Editing a nanobody against a muconolactone isomerase domain-containing protein

The target, a muconolactone isomerase domain-containing protein from Actinomycetota: MNSYMVVATFKDGVTQEEIRELIPAEQAQAKVLEEKGLLGVIKVAMPRRTVFIEAFAQDETDLASTIASLPLAKLWDLEFFATTPPAGTLPQ

The starting nanobody, numbered sequentially along its chain: QVQLQESGGGLVQAGGSLRLSCAASGSTSGIDKMGWYRQAPGKQREFVAISYLDIKLRAGSVKGRFTISRDNAKNTVYLQMNSLEPEDTAVYYCNVNRGGVNYWGQGTQVTVSA

Predicted complex (target, then binder):
């Protein structure tokens, strides 16, 4: 299982009403994915119209499937980074 | 069972643009993912972008300079590469997933001169 940070930016022209209409379904699906261990931390930076999504998948194909299941995904331009824990000491 | 043909690579100056194409042929029904990877000399192959269903994902390393698009009628995926930098120099490979099986193109060389 690999770790990713997904950066989801709302496409130009997407309205607050479109987003608001999908929020209940988005929250429900995000909870399902979190309970499966496929999503982690989600942070929103709305002045920049951006959502940061920690995700876990076997590869980029599975990552795409997981993100595609979110109702808001069709409204996003999506970038991702493969991530690792910060450099640090192993437990002694 | 799936054959992939990349085209559109070449030599370009920094700041320039190229458009890569990859046409899939053979047993193409059931292709769900089409995407691009690249490999620079002495480095591991890295993910560039994927088109899957209604979404497109790209690696943050291309910082919105690259755009993936897809023509499902032609089973063809494109990579529009803008604002090219010397660090983008690599062999670019088309990748298609059909039924869980990955297929790879032969690769097309992209060289960005300073």
């Amino acid at each position: 299982m690999n770790s990713y940070m997904v950066v989801a930016t709302f496409k130009d022209g997407v309205t607050q009403e479109e987003i608001r209409e999908l929020i209940p379904a988005e929250q429900a699906q995000a909870k399902v994915l979190e309970e499966k261990g496929l999503l982690g931390v989600i942070k929103v930076a709305m002045p920049r119209r951006t959502v940061f999504i920690e995700a876990f998948a076997q590869d980029e194909t599975d990552l795409a499937s997981t993100i595609a299941s979110l109702p808001l995904a069709k409204l996003w331009d999506l970038e991702f980074f493969a991530t690792t824990p910060p450099a640090g000491t192993l437990p002694q | 069972q799936v054959q992939l043909q990349e085209s559109g690579g070449g030599l370009v100056q920094a700041g320039g643009s190229l458009r890569l194409s990859c046409a899939a042929s053979g047993s193409t029904s059931g292709i769900d993912k089409m995407g691009w990877y690249r490999q620079a000399p002495g480095k591991q192959r890295e993910f560039v972008a994927i088109s899957y269903l209604d979404i497109k994902l790209r690696a943050g390393s291309v910082k919105g300079r690259f755009t993936i698009s897809r023509d499902n009628a032609k089973n063809t995926v494109y990579l529009q590469m803008n604002s090219l930098e010397p660090e983008d120099t690599a062999v670019y490979y088309c990748n298609v997933n059909r039924g869980g099986v990955n297929y790879w193109g032969q690769g097309t060389q992209v060289t960005v001169s300073a």

All structures and binding outcomes here are in silico predictions, computed by a model rather than measured.

The first mutant changed tyrosine 52 to alanine in the nanobody's CDR2 loop, where the ring had rested against Ala64, Ser65 and Ala68 of a target helix. The edit was predicted to destabilize the complex, so the starting design remained the current lead. The mutant could not be placed reliably on the target. A methyl group probably covered too little of the helix to replace the ring.

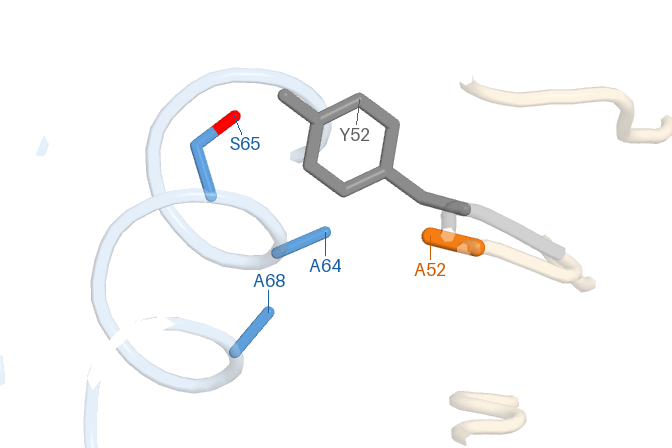
Tyrosine 52 to alanine beside target Ala64, Ser65 and Ala68, with the old side chain gray, the new one orange and target residues blue. The close-ups each come from a single predicted structure, whose polar contacts are dashed; a bond that most other predictions lack is treated as absent in the text.

Further along CDR2, alanine 59 to valine enlarged a residue that had only grazed Phe80, on a target strand. Predicted stability was essentially unchanged, and the edit was not kept. Valine made the same marginal contact, so its extra carbons apparently found nothing useful to cover.

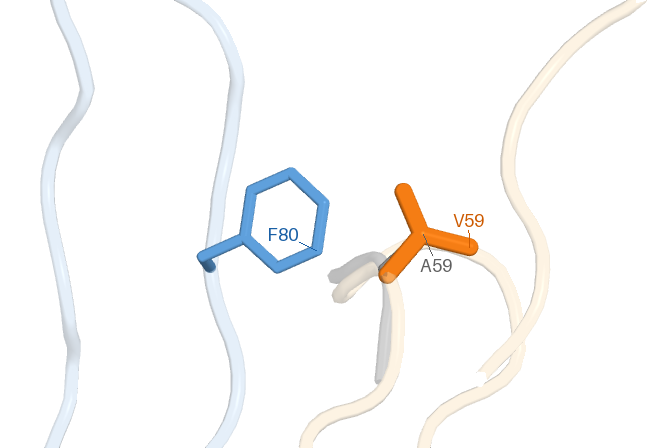
Alanine 59 to valine near target Phe80.

Alanine 59 to serine gave that same residue at the edge of target Phe80 a hydroxyl group. This was predicted to stabilize the complex greatly, and the mutant became the current lead. Ser59 now packed against Phe80, and the nanobody's Asp54 gained contact with target Lys74. A small polar residue may have helped the loop settle against the target, although these contacts hardly explain so large a gain.

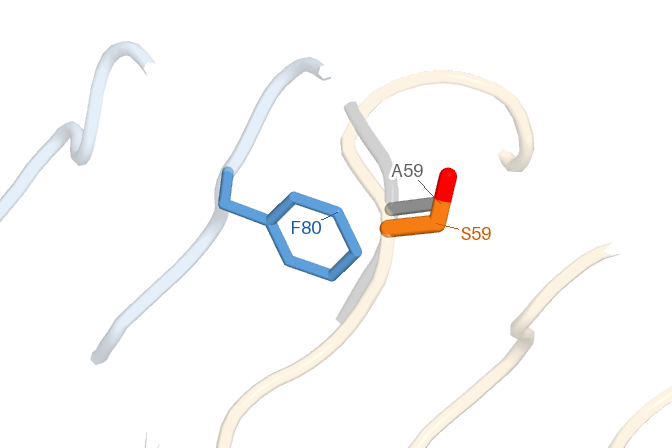
Alanine 59 to serine near target Phe80.

Isoleucine 50 to arginine replaced a CDR2 side chain that lay against Ala64 of the target helix. A large predicted destabilization followed, and the edit was dropped. No dependable binding pose emerged. A long, charged side chain was probably hard to accommodate where a compact hydrocarbon had met the helix.

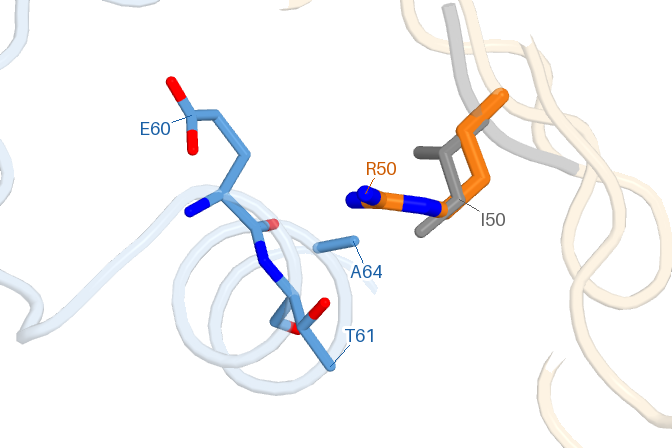
Isoleucine 50 to arginine, with target Glu60, Thr61 and Ala64.

In CDR1, the next edit was lysine 33 to tyrosine. The lysine had touched target Thr61 and formed a hydrogen bond with target Ser65. The change was predicted to stabilize the complex, and it joined Ser59 in the current lead. Tyr33 kept the contact with Thr61 but not the hydrogen bond, suggesting that a broad, rigid ring served this spot better than a flexible, charged chain.

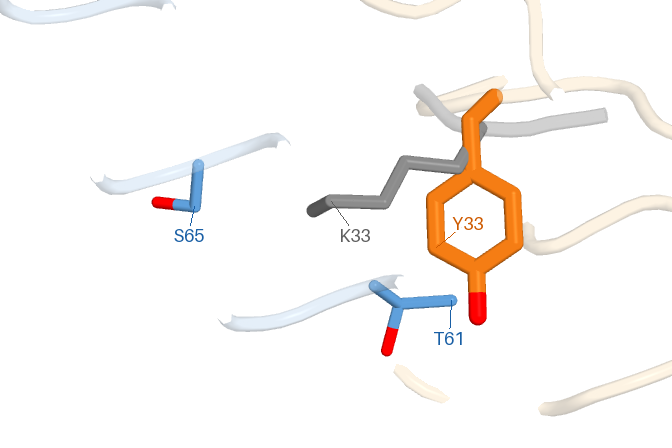
Lysine 33 to tyrosine, with target Thr61 and Ser65.

Isoleucine 55 to tyrosine altered a CDR2 residue nestled among the target's Ala64, Ile67, Ala68, Ala73 and Leu78. The model predicted that this would severely destabilize the complex, and isoleucine stayed. The mutant's position on the target was uncertain. These nonpolar residues appear to form a pocket between helix and strand, which was probably too tight for a ring tipped with a hydroxyl.

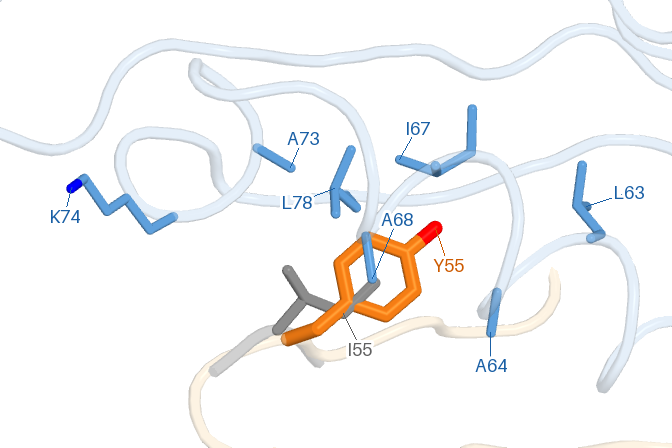
Isoleucine 55 to tyrosine, overlaid on the earlier design's pose, with target residues including Ala64, Ile67, Ala68, Ala73 and Leu78.

Nearby in CDR2, leucine 57 to glutamine changed a side chain that bridged the target's helical Leu63 and Ala64 and its strand residues Leu78, Glu79 and Phe80. This edit was predicted to destabilize the complex strongly and was discarded. The model found no convincing arrangement for the pair. Burying an amide in such a greasy patch would likely cost it hydrogen bonds to water without supplying replacements.

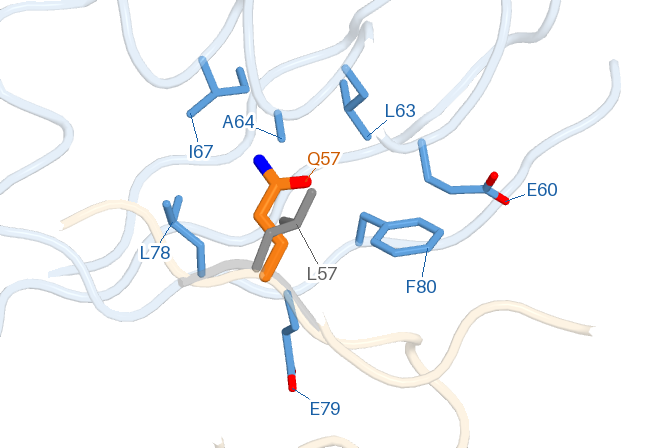
Leucine 57 to glutamine, overlaid on the earlier design's pose, with target residues including Leu63, Ala64, Leu78, Glu79 and Phe80.

Lysine 56 to serine shortened the CDR2 residue between those two, which had only brushed target Leu78. The complex was predicted to be about as stable as before, and the current lead stood. Serine was just as peripheral, though the neighboring Ile55 lost contact with target Ala64. Side chain 56 probably pointed away from the interface, where its length and charge mattered little.

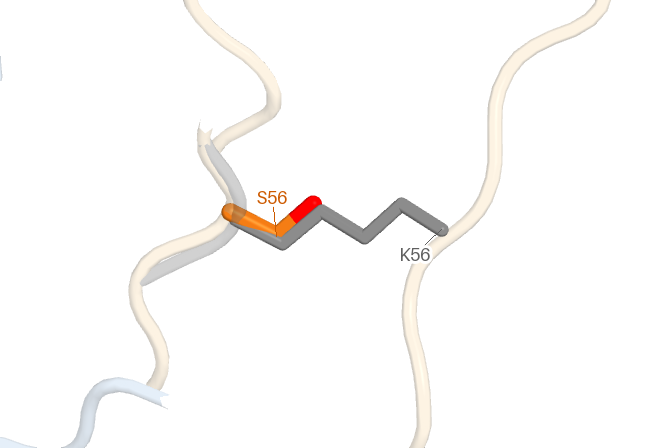
Lysine 56 to serine, with no target residue near enough to be drawn.

Aspartate 54 to threonine removed a CDR2 carboxylate from a residue that lay against target Lys74. The prediction was a less stable complex, so the edit was set aside. Thr54 scarcely reached Lys74. The lost negative charge may have contributed, or threonine's branch next to the backbone may have suited this bend of the loop poorly.

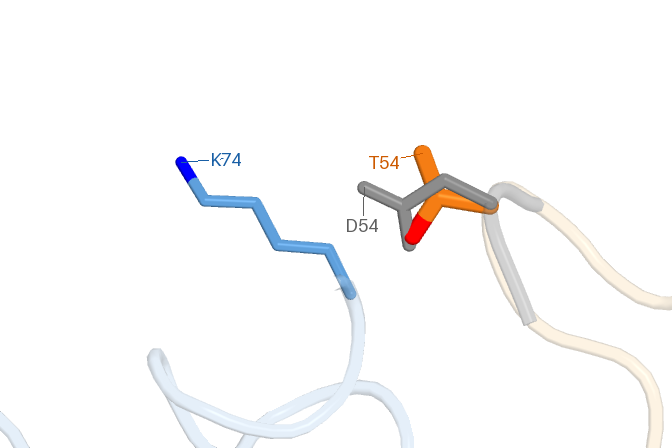
Aspartate 54 to threonine near target Lys74.

Isoleucine 50 to leucine moved a single methyl branch on a nanobody residue that, in the current lead, touched target Thr61 and Ala64. It was predicted to destabilize the complex substantially and was not adopted. Leucine retained both contacts, while the nanobody's Leu57 lost touch with target Glu79. The contacts explain little of the penalty, but isoleucine's exact shape may have helped position the loop.

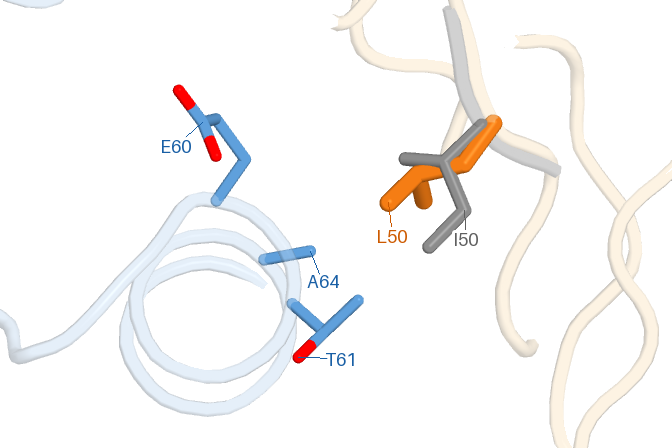
Isoleucine 50 to leucine, with target Glu60, Thr61 and Ala64.

Isoleucine 55 to arginine put a charge on the nanobody residue enclosed by target Ala64, Ile67, Ala68, Ala73 and Leu78. Predicted stability fell steeply, and the current lead was retained. As with tyrosine here, no trustworthy pose was obtained. Arginine was probably too long, and those nonpolar walls offered nothing to balance its charge.

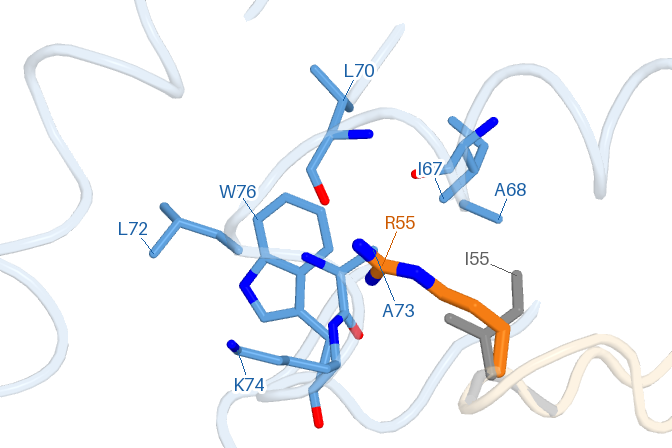
Isoleucine 55 to arginine, overlaid on the earlier design's pose, with target residues including Ile67, Ala68, Ala73 and Lys74.

Isoleucine 55 to valine trimmed one carbon from the side chain in that same target pocket. This too was predicted to destabilize the complex greatly, and it was rejected. Valine still touched Ala68 and Ala73 but no longer reached Ala64, Ile67 or Leu78. The nanobody's Tyr52 also lost target Ala64, and its Asp54 lost target Lys74. Nonpolar character alone was evidently insufficient, and the pocket seemed to need filling.

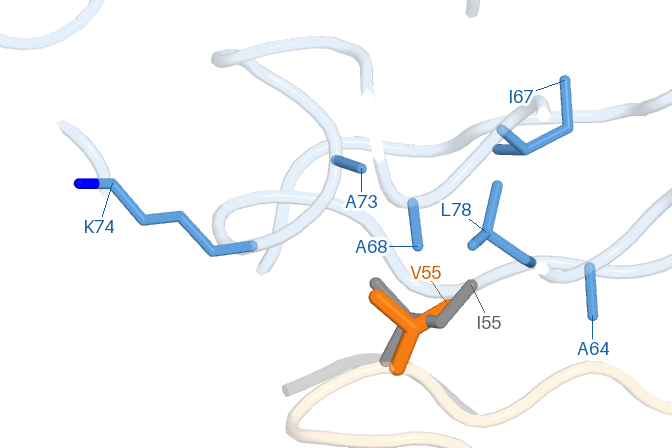
Isoleucine 55 to valine, with target Ala64, Ile67, Ala68, Ala73, Lys74 and Leu78.

Back in CDR1, tyrosine 33 to leucine exchanged the ring resting on target Thr61 for a smaller aliphatic group. The model predicted a marked destabilization, so tyrosine stayed. Leucine still touched Thr61, but the nanobody's Ile50, Asp54 and Leu57 lost their contacts with target Thr61, Lys74 and Glu79, respectively. The ring may therefore have helped hold CDR2 in place as well as covering the helix.

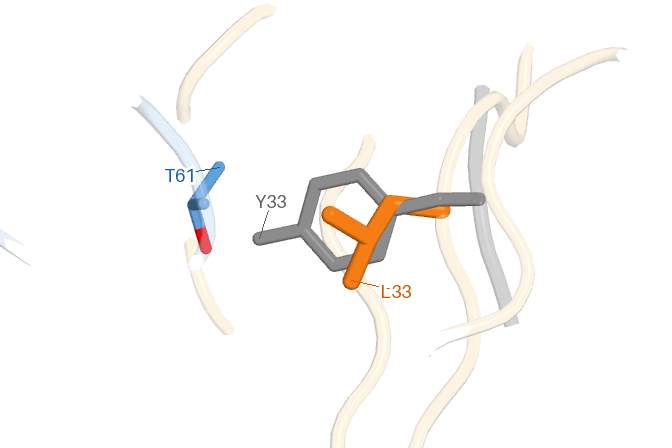
Tyrosine 33 to leucine near target Thr61.

Isoleucine 50 to histidine introduced a polar ring where the nanobody met target Thr61 and Ala64. The complex was predicted to be much less stable, and the edit went no further. Its binding geometry could not be established. Together with arginine and leucine, this suggested a position sensitive to shape and probably to polarity too.

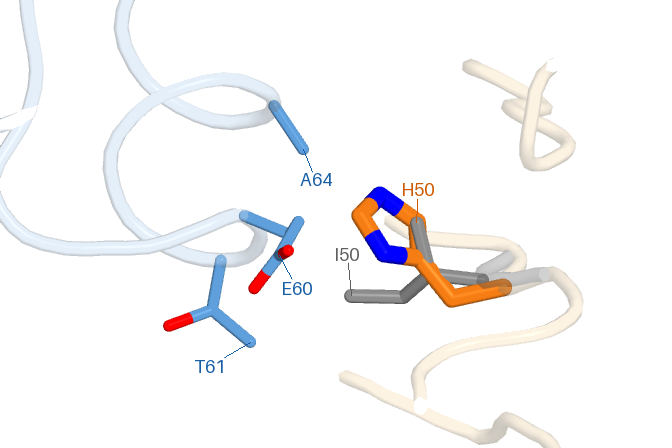
Isoleucine 50 to histidine, overlaid on the earlier design's pose, with target Glu60, Thr61 and Ala64.

Aspartate 54 to tyrosine enlarged the CDR2 residue that leaned on target Lys74. The edit was predicted to destabilize the complex sharply and was left out. Yet Tyr54 packed against target Ala73 and Lys74 and formed a hydrogen bond to the backbone of target Ala68. These added contacts did not account for the result; fitting in the bulky ring may have strained the loop.

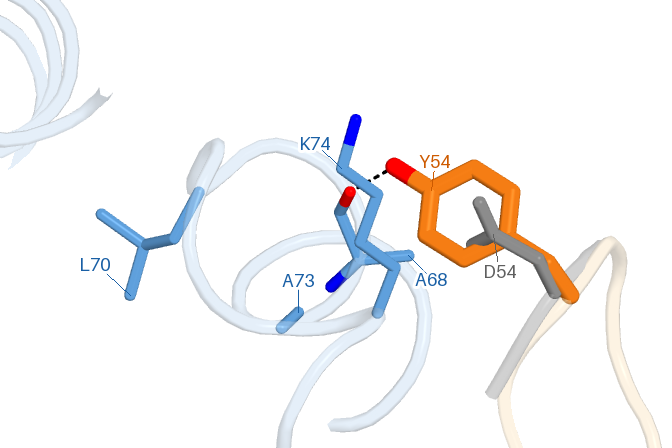
Aspartate 54 to tyrosine, with target Ala68, Leu70, Ala73 and Lys74.

Tyrosine 33 to glutamine replaced the CDR1 ring over target Thr61 with a flexible amide. A large loss of stability was predicted, and the current lead was unchanged. Gln33 touched Thr61 and made hydrogen bonds to its backbone, its side chain and target Ser65. Meanwhile the nanobody's Ile50 shifted from target Thr61 to Glu60, and its Ile55 and Leu57 lost target Ala64 and Glu79, respectively. Hydrogen bonds that water could equally supply were probably poor compensation for disturbed packing.

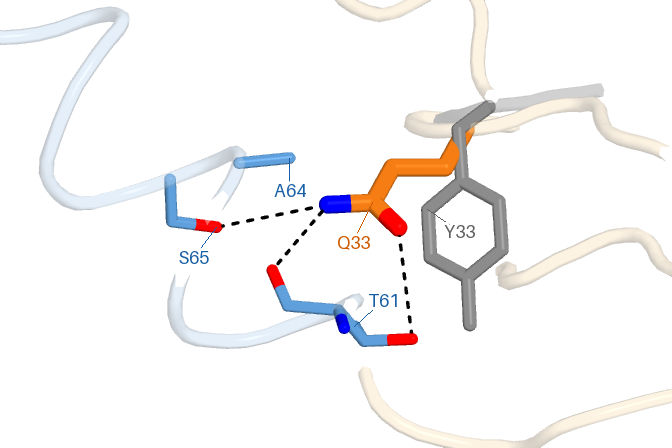
Tyrosine 33 to glutamine, with target Thr61, Ala64 and Ser65.

Aspartate 54 to glycine removed the nanobody side chain beside target Lys74 altogether. This was predicted to stabilize the complex, and the mutant became the current lead, carrying Ser59 and Tyr33 with it. Gly54 hardly met Lys74, but its neighbors rearranged. The nanobody's Leu53 gained target Ser65 and Ala68, its Tyr52 traded target Ala64 and Ala68 for Thr61, and its Ile50 lost target Ala64. Glycine allows backbone angles that other residues resist, so the loop may have turned more comfortably. That would also fit the results with threonine and tyrosine, and suggests that aspartate's charge was dispensable.

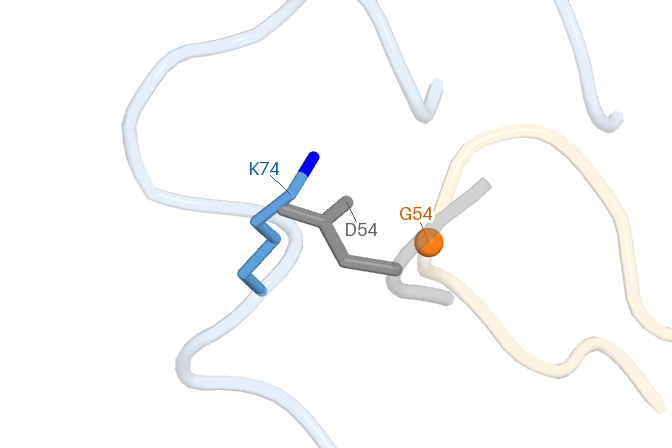
Aspartate 54 to glycine near target Lys74.

Tyrosine 33 to asparagine placed a short amide where the CDR1 ring had covered target Thr61. The edit was predicted to destabilize the complex considerably and was not carried forward. Asn33 barely reached Thr61. The nanobody's Tyr52 slid from target Thr61 back to Ala64, its Leu53 lost target Ser65, and its Ile55 lost target Ile67. Again, the ring seemed to support packing beyond its own contact.

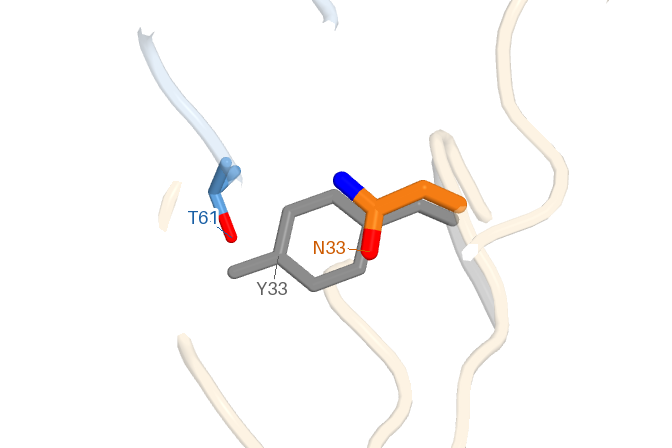
Tyrosine 33 to asparagine near target Thr61.

Leucine 57 to isoleucine rebranched the CDR2 side chain spanning target Leu63, Ala64, Leu78, Glu79 and Phe80. The model predicted a far less stable complex, so leucine was kept. Isoleucine held Ala64, Leu78 and Phe80 but missed Leu63 and Glu79. The nanobody's Tyr52 returned from target Thr61 to Ala64 and Ala68, and its Leu53 lost target Ser65 and Ala68. Leucine's fork, further from the backbone, probably reached into the groove more effectively.

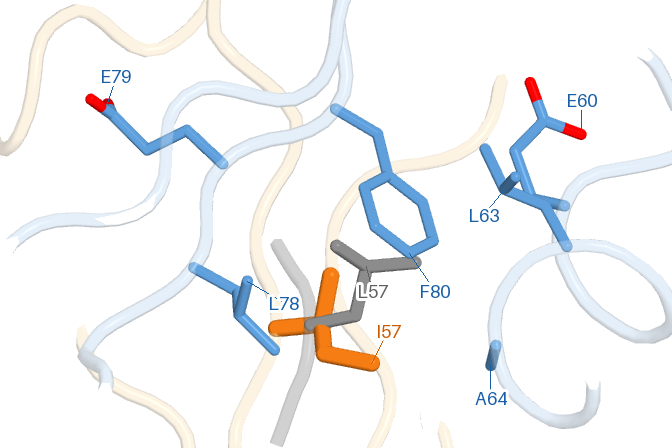
Leucine 57 to isoleucine, with target Glu60, Leu63, Ala64, Leu78, Glu79 and Phe80.

The best design overall combined alanine 59 to serine, lysine 33 to tyrosine and aspartate 54 to glycine. It was predicted to form a far more stable complex than the starting nanobody, with a confidently modelled interface.

Its sequence was: QVQLQESGGGLVQAGGSLRLSCAASGSTSGIDYMGWYRQAPGKQREFVAISYLGIKLRSGSVKGRFTISRDNAKNTVYLQMNSLEPEDTAVYYCNVNRGGVNYWGQGTQVTVSA

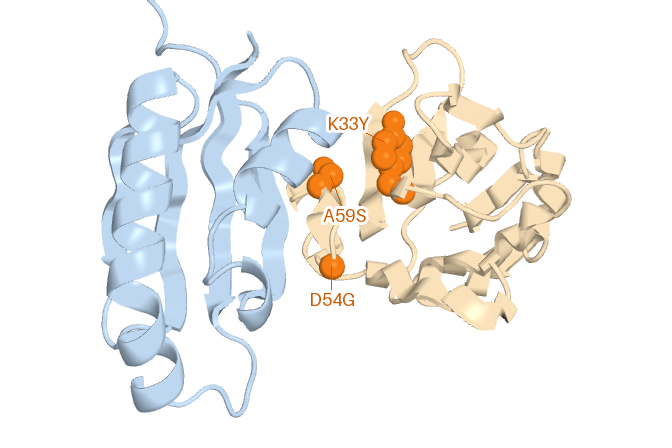
The final complex, with the target pale blue, the nanobody pale orange and the side chains that differ from the start as orange spheres.

For this target, the predictions favored close nonpolar packing between the helical surface and the adjoining strand, supplied mainly by CDR2. The nanobody's Ile55 filled the pocket around target Ile67, Ala73 and Leu78, while its Leu57 reached target Leu63 and Phe80. Along the helix, the preferred nanobody residues were isoleucine at 50 and aromatic rings at 33 and 52, all meeting target Thr61 in the final model, with Leu53 covering target Ser65 and Ala68. Small residues did best at two other nanobody positions, glycine at 54 and serine at 59, while position 56 tolerated either lysine or serine.

The nanobody's Arg58 paired its backbone with target Leu78 and Phe80, its Gly60 did so with Phe80, and its framework Phe47 packed on target Glu60 and Phe80. These contacts were present in both the starting and final designs, although no edit tested them. The predictions argued against polar, charged or bulkier replacements at nanobody positions 50, 55 and 57, and even against close aliphatic relatives there. They also disfavored branching or bulk at 54, and giving up the ring at 33 or 52, even when, at 33, the exchange brought new hydrogen bonds.